Interviewer: How does a binder cover exposed aromatic and aliphatic side chains while accommodating the charges scattered among them? That is the problem at this site on a four helix bundle protein from Nitrospirota.

The target is: MPELPDELIRTNAILDEYVKIHDSIFKFSWRKALSSVPGLFKTTDFGAHFIDLDRLVTKLAAISAALKAEPGALEGSHHYTEALLETIRALRDICRRFYEQSQGDLGKYPMAEYHTDLKTYEVLMNKCQGLGAALNQRIRNTQVEPEG

The starting minibinder, our first baseline, is: MSDEEDEEQAKKLQKLNVNPRYLVGLLNFAQPAGIDVDAEMKFEIEDGELKLKVEIELETKKGEIDIDLELTPENGQKKLEELEKRLEEIIKSQ

Co-folded model of the target and the binder:
Amino acid sequence: MPELPDELIRTNAILDEYVKIHDSIFKFSWRKALSSVPGLFKTTDFGAHFIDLDRLVTKLAAISAALKAEPGALEGSHHYTEALLETIRALRDICRRFYEQSQGDLGKYPMAEYHTDLKTYEVLMNKCQGLGAALNQRIRNTQVEPEG
Amino acid sequence: MSDEEDEEQAKKLQKLNVNPRYLVGLLNFAQPAGIDVDAEMKFEIEDGELKLKVEIELETKKGEIDIDLELTPENGQKKLEELEKRLEEIIKSQ
Repeated sequence: MPELPDELIRTNAILDEYVKIHDSIFKFSWRKALSSVPGLFKTTDFGAHFIDLDRLVTKLAAISAALKAEPGALEGSHHYTEALLETIRALRDICRRFYEQSQGDLGKYPMAEYHTDLKTYEVLMNKCQGLGAALNQRIRNTQVEPEG
Repeated sequence: MSDEEDEEQAKKLQKLNVNPRYLVGLLNFAQPAGIDVDAEMKFEIEDGELKLKVEIELETKKGEIDIDLELTPENGQKKLEELEKRLEEIIKSQ
């Protein structure tokens, strides 16, 4: 049975790291002790998130370039990695703007622009999720035994 | 904490038409202004209807401000827009 391409294995590792950062920014922390427990807001280090996401962008850009240049690359793999790259860039740019504002540049990130940036980010996430699902289905189809 | 509880809560937020990323993002604007934020949200069922209660405490230079929101499927987006305007006013007065 064919193994997953190395580029997709590395892409999945990047996806996992990105999801952890996304969750640390946007999730309330829910306590386990009671069935009707509150979610608690937690502050986050946008500067640290910017640095980590920028590193993921650099790694994923290299993977995307390799897939684009590869004859016989699995169909849809380059398109998916580009969508993920755009998604991670959008979150990175939001984190950068929050970080810059926290460094004394108050007002350089209006809430209305955040609303727009968040909508753009969510569109990119949805596109990426759809492409990932299609790619996963394509991979399963190549690994499932043919009608015999 | 628990991935099962996180998924359950995310489904409830979706039912209420509440974008948690918008809400959390709005609260993050207080940090650059030197405002300390303590916020909690809790789901309740009243008369068979799911509601989200959000309690926000802001520690500003001028004192503590409490903001309480009750979000329903019908008013969730409008309440978040009201919160945005309220936070802009508080930050400007800082």

Designer: Every structure and effect on binding here comes from computation, not measurement. Residues belong to the binder unless I assign them to the target.

Interviewer: Does p.Phe29Asp give the target a stronger partner than the baseline?

Designer: No, a far weaker one is predicted. Phe29, on helix 2, lies against target Phe98, Gln101, Tyr109, Pro110, Met111 and Tyr114. With aspartate, no reliable binding arrangement emerges. This largely hydrophobic patch probably suits a broad ring much better than a small, charged group.

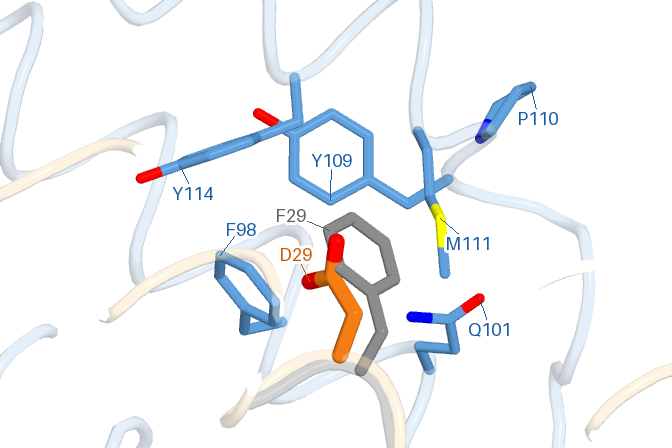
The p.Phe29Asp variant is laid onto the earlier pose near target Phe98, Tyr109 and Tyr114, with the old side chain gray, the new orange and target residues blue. In every panel, a dashed line is a polar contact in that particular model; some don't hold up in repeat predictions, and the text doesn't count them.

Interviewer: Does p.Glu84Met leave the target bound more firmly?

Designer: No, far less firmly in the model. Glu84, on helix 3, rests against target Met111. Pairing methionines sounds reasonable, but the variant cannot be placed with confidence, and the original contact doesn't explain why.

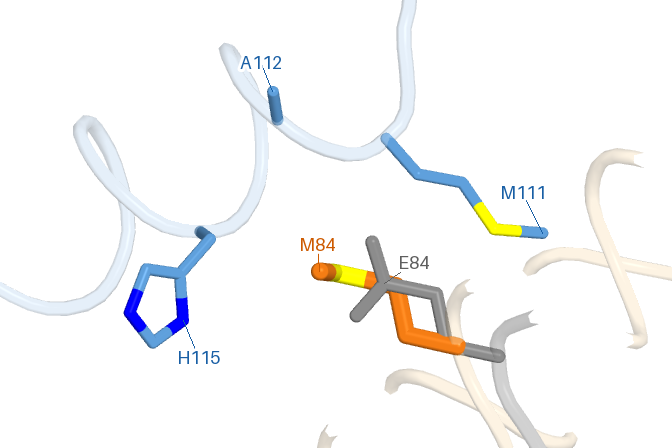
The mutation p.Glu84Met is shown with target Met111, Ala112 and His115.

Interviewer: Rate p.Glu84Gly as positive, negative or null for affinity.

Designer: Negative, the prediction says. Glycine hardly reaches target Met111, and the binder shifts, gaining contacts with target Trp30 while Asn28 loses target Phe41 and Phe98, and Phe29 loses target Tyr114. Glycine may also loosen the helix. Glu84 stays.

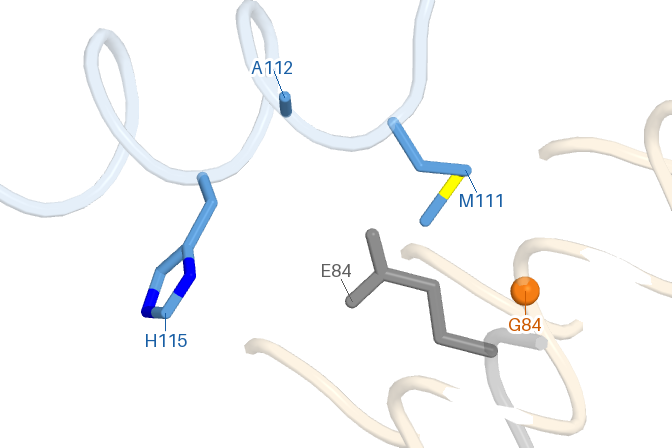
The mutation p.Glu84Gly appears beside target Met111, Ala112 and His115.

Interviewer: Do p.Arg21Ala and p.Glu88Met together make a stronger partner?

Designer: No, a much weaker one, as modelled. Arg21, on helix 2, forms a salt bridge with target Glu122 and lies along target His22, Phe26, Leu118 and Met125. Glu88, on helix 3, touches target Met111. The variant has no dependable pose, and this step cannot divide the blame.

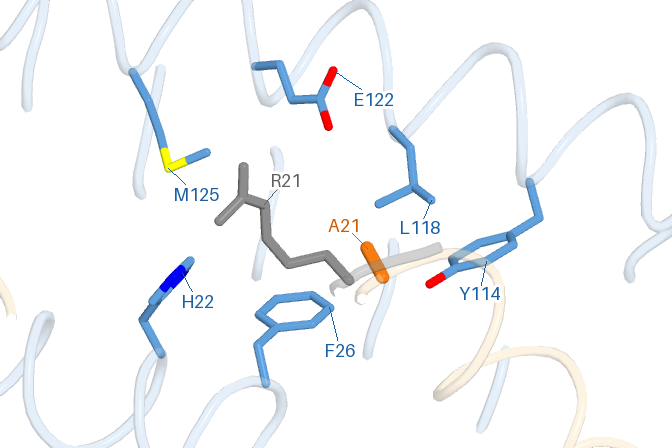
The mutation p.Arg21Ala is shown among target His22, Phe26, Leu118 and Glu122.

Interviewer: Is the target held more firmly with p.Pro32Phe?

Designer: Yes, more firmly, by prediction. Pro32, on helix 2, meets target Gln101 and Ser102. Phenylalanine keeps both and reaches target Phe46 and Phe98, although Asn28 loses the latter. Covering more hydrophobic surface plausibly explains the gain. This becomes the baseline.

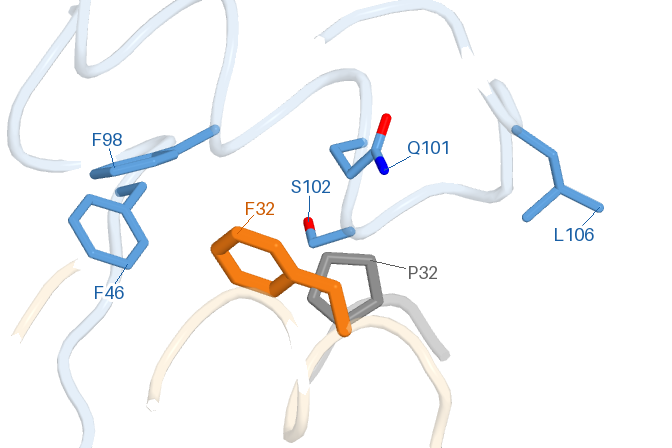
The mutation p.Pro32Phe appears with target Phe46, Phe98, Gln101 and Ser102.

Interviewer: How do you rate p.Asn28Phe with p.Ala39Thr for affinity?

Designer: Positive, most likely, on the computed result. Asn28, on helix 2, touches target Phe41 and Phe46, and phenylalanine adds target Ile25 and Phe98. On strand 1, position 39 trades a backbone hydrogen bond with target Phe41 for a bond to the backbone of target Ala33.

The binder also shifts, giving up some packing but bringing Leu13 onto target Trp30 and Asp6 into a salt bridge with target Arg31. A ring seems better suited than an amide to those oily neighbors, but neither mutation earns separate credit. Both join Phe32 in the baseline.

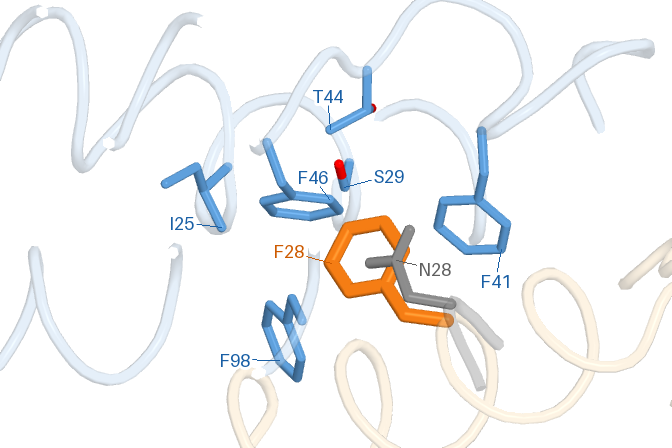
The mutation p.Asn28Phe is shown with target Ile25, Phe41, Phe46 and Phe98.

Interviewer: Does p.Val24Ile give the target a stronger partner?

Designer: No, an equivalent one is expected. Either side chain on helix 2 meets target Ser29, Trp30 and Phe41, so the extra carbon appears to find nothing new. Val24 stays.

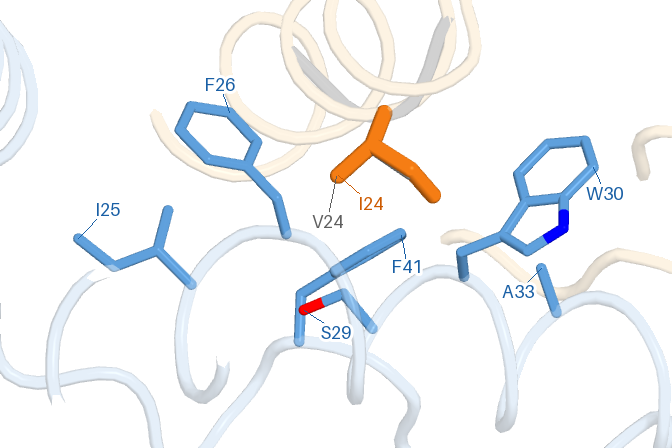
The mutation p.Val24Ile appears beside target Ser29, Trp30 and Phe41.

Interviewer: Does p.Phe28Lys leave the target bound more firmly?

Designer: No, the predicted hold is far weaker. The ring nestles among target Ile25, Phe41, Phe46 and Phe98, whereas lysine only grazes target Phe41, Lys42 and Thr44. Asp6 also loses its salt bridges. Burying a charge among hydrophobic groups is costly, which probably keeps lysine out.

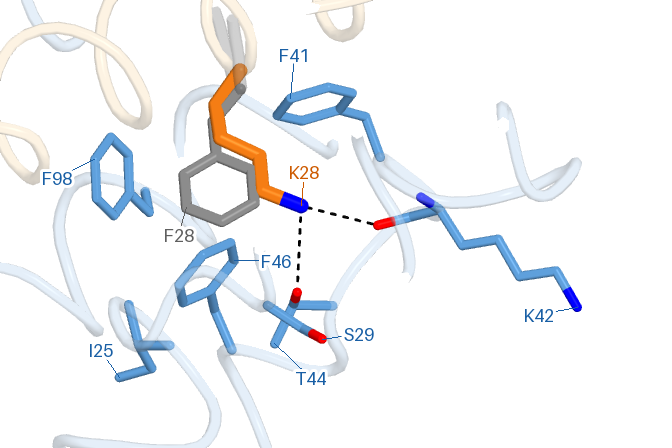
The mutation p.Phe28Lys is shown with target Ile25, Phe41, Lys42, Phe46 and Phe98.

Interviewer: Rate p.Arg21Ala with p.Gln31Gly: positive, negative or null?

Designer: Most likely null for predicted affinity. Ala21 loses target His22 and the salt bridge, but retains target Phe26, Leu118 and the backbone hydrogen bond to target Tyr114. Gly31, on helix 2, nearly lets go of target Phe41, while Gly34 and Asp36 gain polar contacts with target Lys42, perhaps compensating.

Arginine is therefore dispensable in this setting. That casts suspicion on p.Glu88Met in the earlier pair, though the backgrounds differ. The baseline is unchanged.

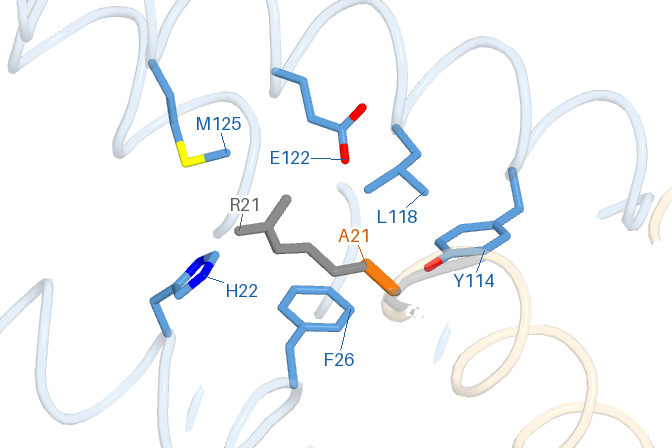
The mutation p.Arg21Ala appears with target Phe26, Tyr114, Leu118 and Glu122.

Interviewer: Do p.Leu26Lys and p.Glu40Lys make a stronger partner?

Designer: No, a far weaker one in the model. Position 26, on helix 2, still touches target Met111, and position 40, on strand 1, still only brushes target Ala33 and Ser36. However, Leu87 loses target Met111, and Gln77 loses its hydrogen bond to target His115. A charge beside that methionine may disturb nearby packing, but neither mutation is isolated.

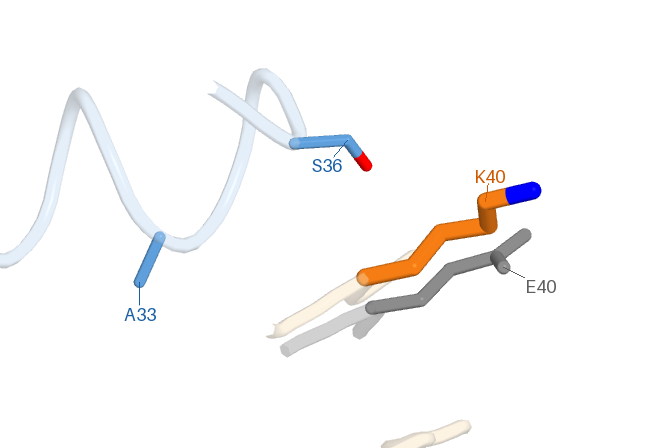
The mutation p.Glu40Lys is shown near target Ala33 and Ser36.

Interviewer: Is the target bound more firmly with p.Val24Ile and p.Phe32His?

Designer: No, about as firmly, as computed. Ile24 again keeps valine's contacts. His32 preserves phenylalanine's and adds a hydrogen bond to target Gln101, which may only repay the cost of taking a polar ring out of water. Neither is carried forward.

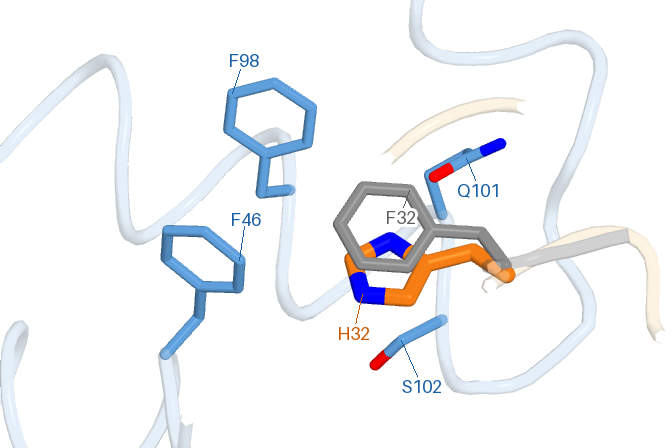
The mutation p.Phe32His appears among target Phe46, Phe98, Gln101 and Ser102.

Interviewer: What is your affinity rating for p.Leu27Phe with p.Phe32His?

Designer: Negative, going by the prediction. Position 27, on helix 2, meets target Phe41 either way, and His32 again bonds to target Gln101. Some contacts appear elsewhere, but Arg21, Leu26 and Gln77 lose target His22, Met111 and His115, respectively. Since histidine is tolerated in the previous step, the bulkier Phe27 is the likelier cause.

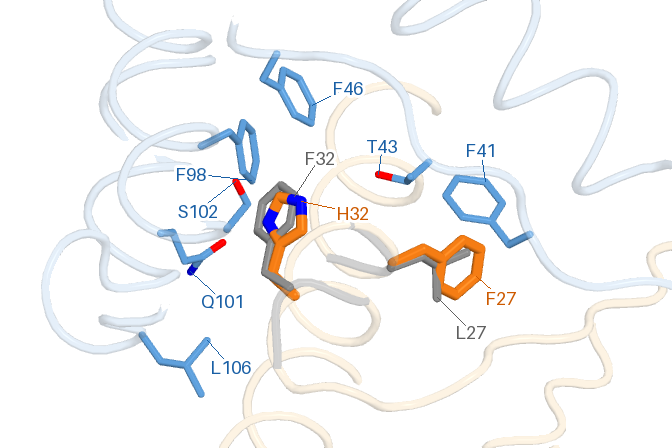
The mutations p.Phe32His and p.Leu27Phe are shown with target Phe41, Phe46, Phe98 and Gln101.

Interviewer: Does p.Ile91Arg give the target a stronger partner?

Designer: No, a much weaker one is predicted. Ile91, on helix 3, just skims target Met111, and arginine makes no lasting contact. Gln77 loses its bond to target His115, while Asp38 gains one to target Gly39. These changes hardly explain so large a drop; isoleucine may support the binder's own fold.

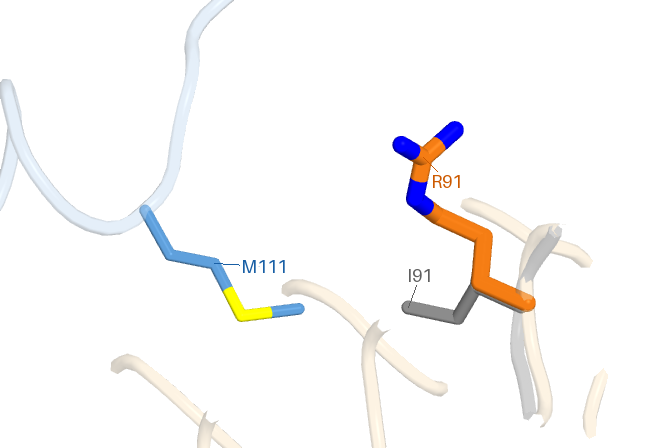
The mutation p.Ile91Arg appears with target Met111.

Interviewer: Does p.Phe32Leu leave the target held more firmly?

Designer: No, just as firmly in the model. Leucine loses target Gln101 but still reaches target Phe46, Phe98 and Ser102. Alongside histidine, this suggests that reach matters more here than aromaticity. Phe32 stays.

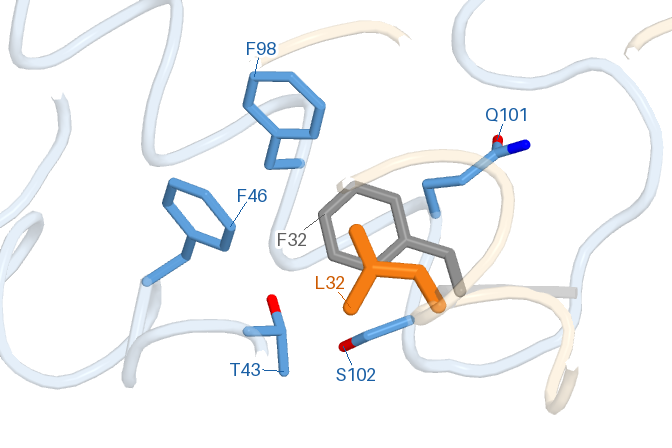
The mutation p.Phe32Leu is shown with target Phe46, Phe98, Gln101 and Ser102.

Interviewer: Rate p.Leu26Lys with p.Phe29Val for affinity.

Designer: Strongly negative, by prediction. Lys26 still touches target Met111, but Val29 loses target Phe98, Tyr109 and Tyr114, leaving only glancing contacts. Valine is probably too short for this patch. Still, Lys26 also occurs in another much weaker prediction, so the loss cannot be pinned on valine alone.

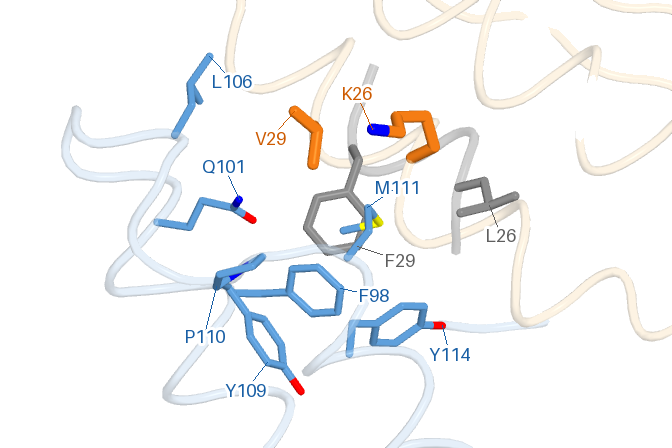
The mutations p.Phe29Val and p.Leu26Lys appear with target Phe98, Tyr109, Met111 and Tyr114.

Interviewer: Which design comes out best overall?

Designer: The one carrying p.Pro32Phe, p.Asn28Phe and p.Ala39Thr. It is predicted to bind far better than the start, with a confidently modelled interface.

Its sequence is: MSDEEDEEQAKKLQKLNVNPRYLVGLLFFAQFAGIDVDTEMKFEIEDGELKLKVEIELETKKGEIDIDLELTPENGQKKLEELEKRLEEIIKSQ

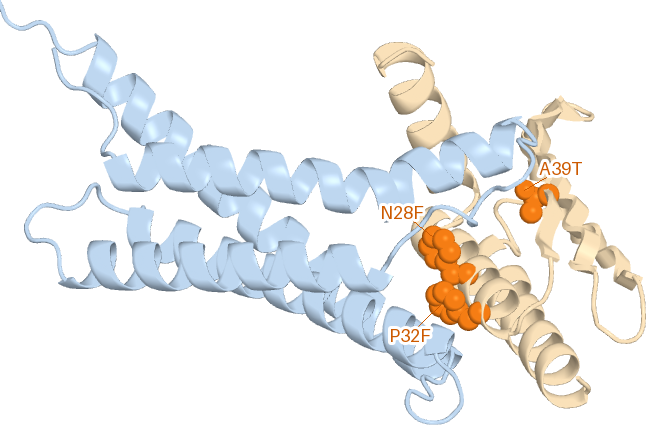
The whole final complex shows the target in pale blue and the binder in pale orange, with the side chains from p.Asn28Phe, p.Pro32Phe and p.Ala39Thr as orange spheres.

Interviewer: What does this target want from a binder?

Designer: The predictions favor a helix 2 that presents large hydrophobic side chains: Phe28 toward target Ile25, Phe41, Phe46 and Phe98, and Phe29 toward target Phe98, Tyr109 and Tyr114. Position 32 needs enough reach to meet target Phe46 and Phe98, with phenylalanine, leucine or histidine all serving. Valine or isoleucine suits position 24, and leucine is the safer choice at 27.

Around target Met111, they favor keeping Leu26, Glu84, Glu88 and Ile91, though the evidence for 26 and 88 comes only from paired mutations. Individual polar contacts look more negotiable, since Arg21's salt bridge can go in one setting and His32's hydrogen bond brings no net gain. They argue against charge at 28, 29 or 91, and probably 26, against shrinking Phe29, and against assuming that a residue with little target contact is free to change.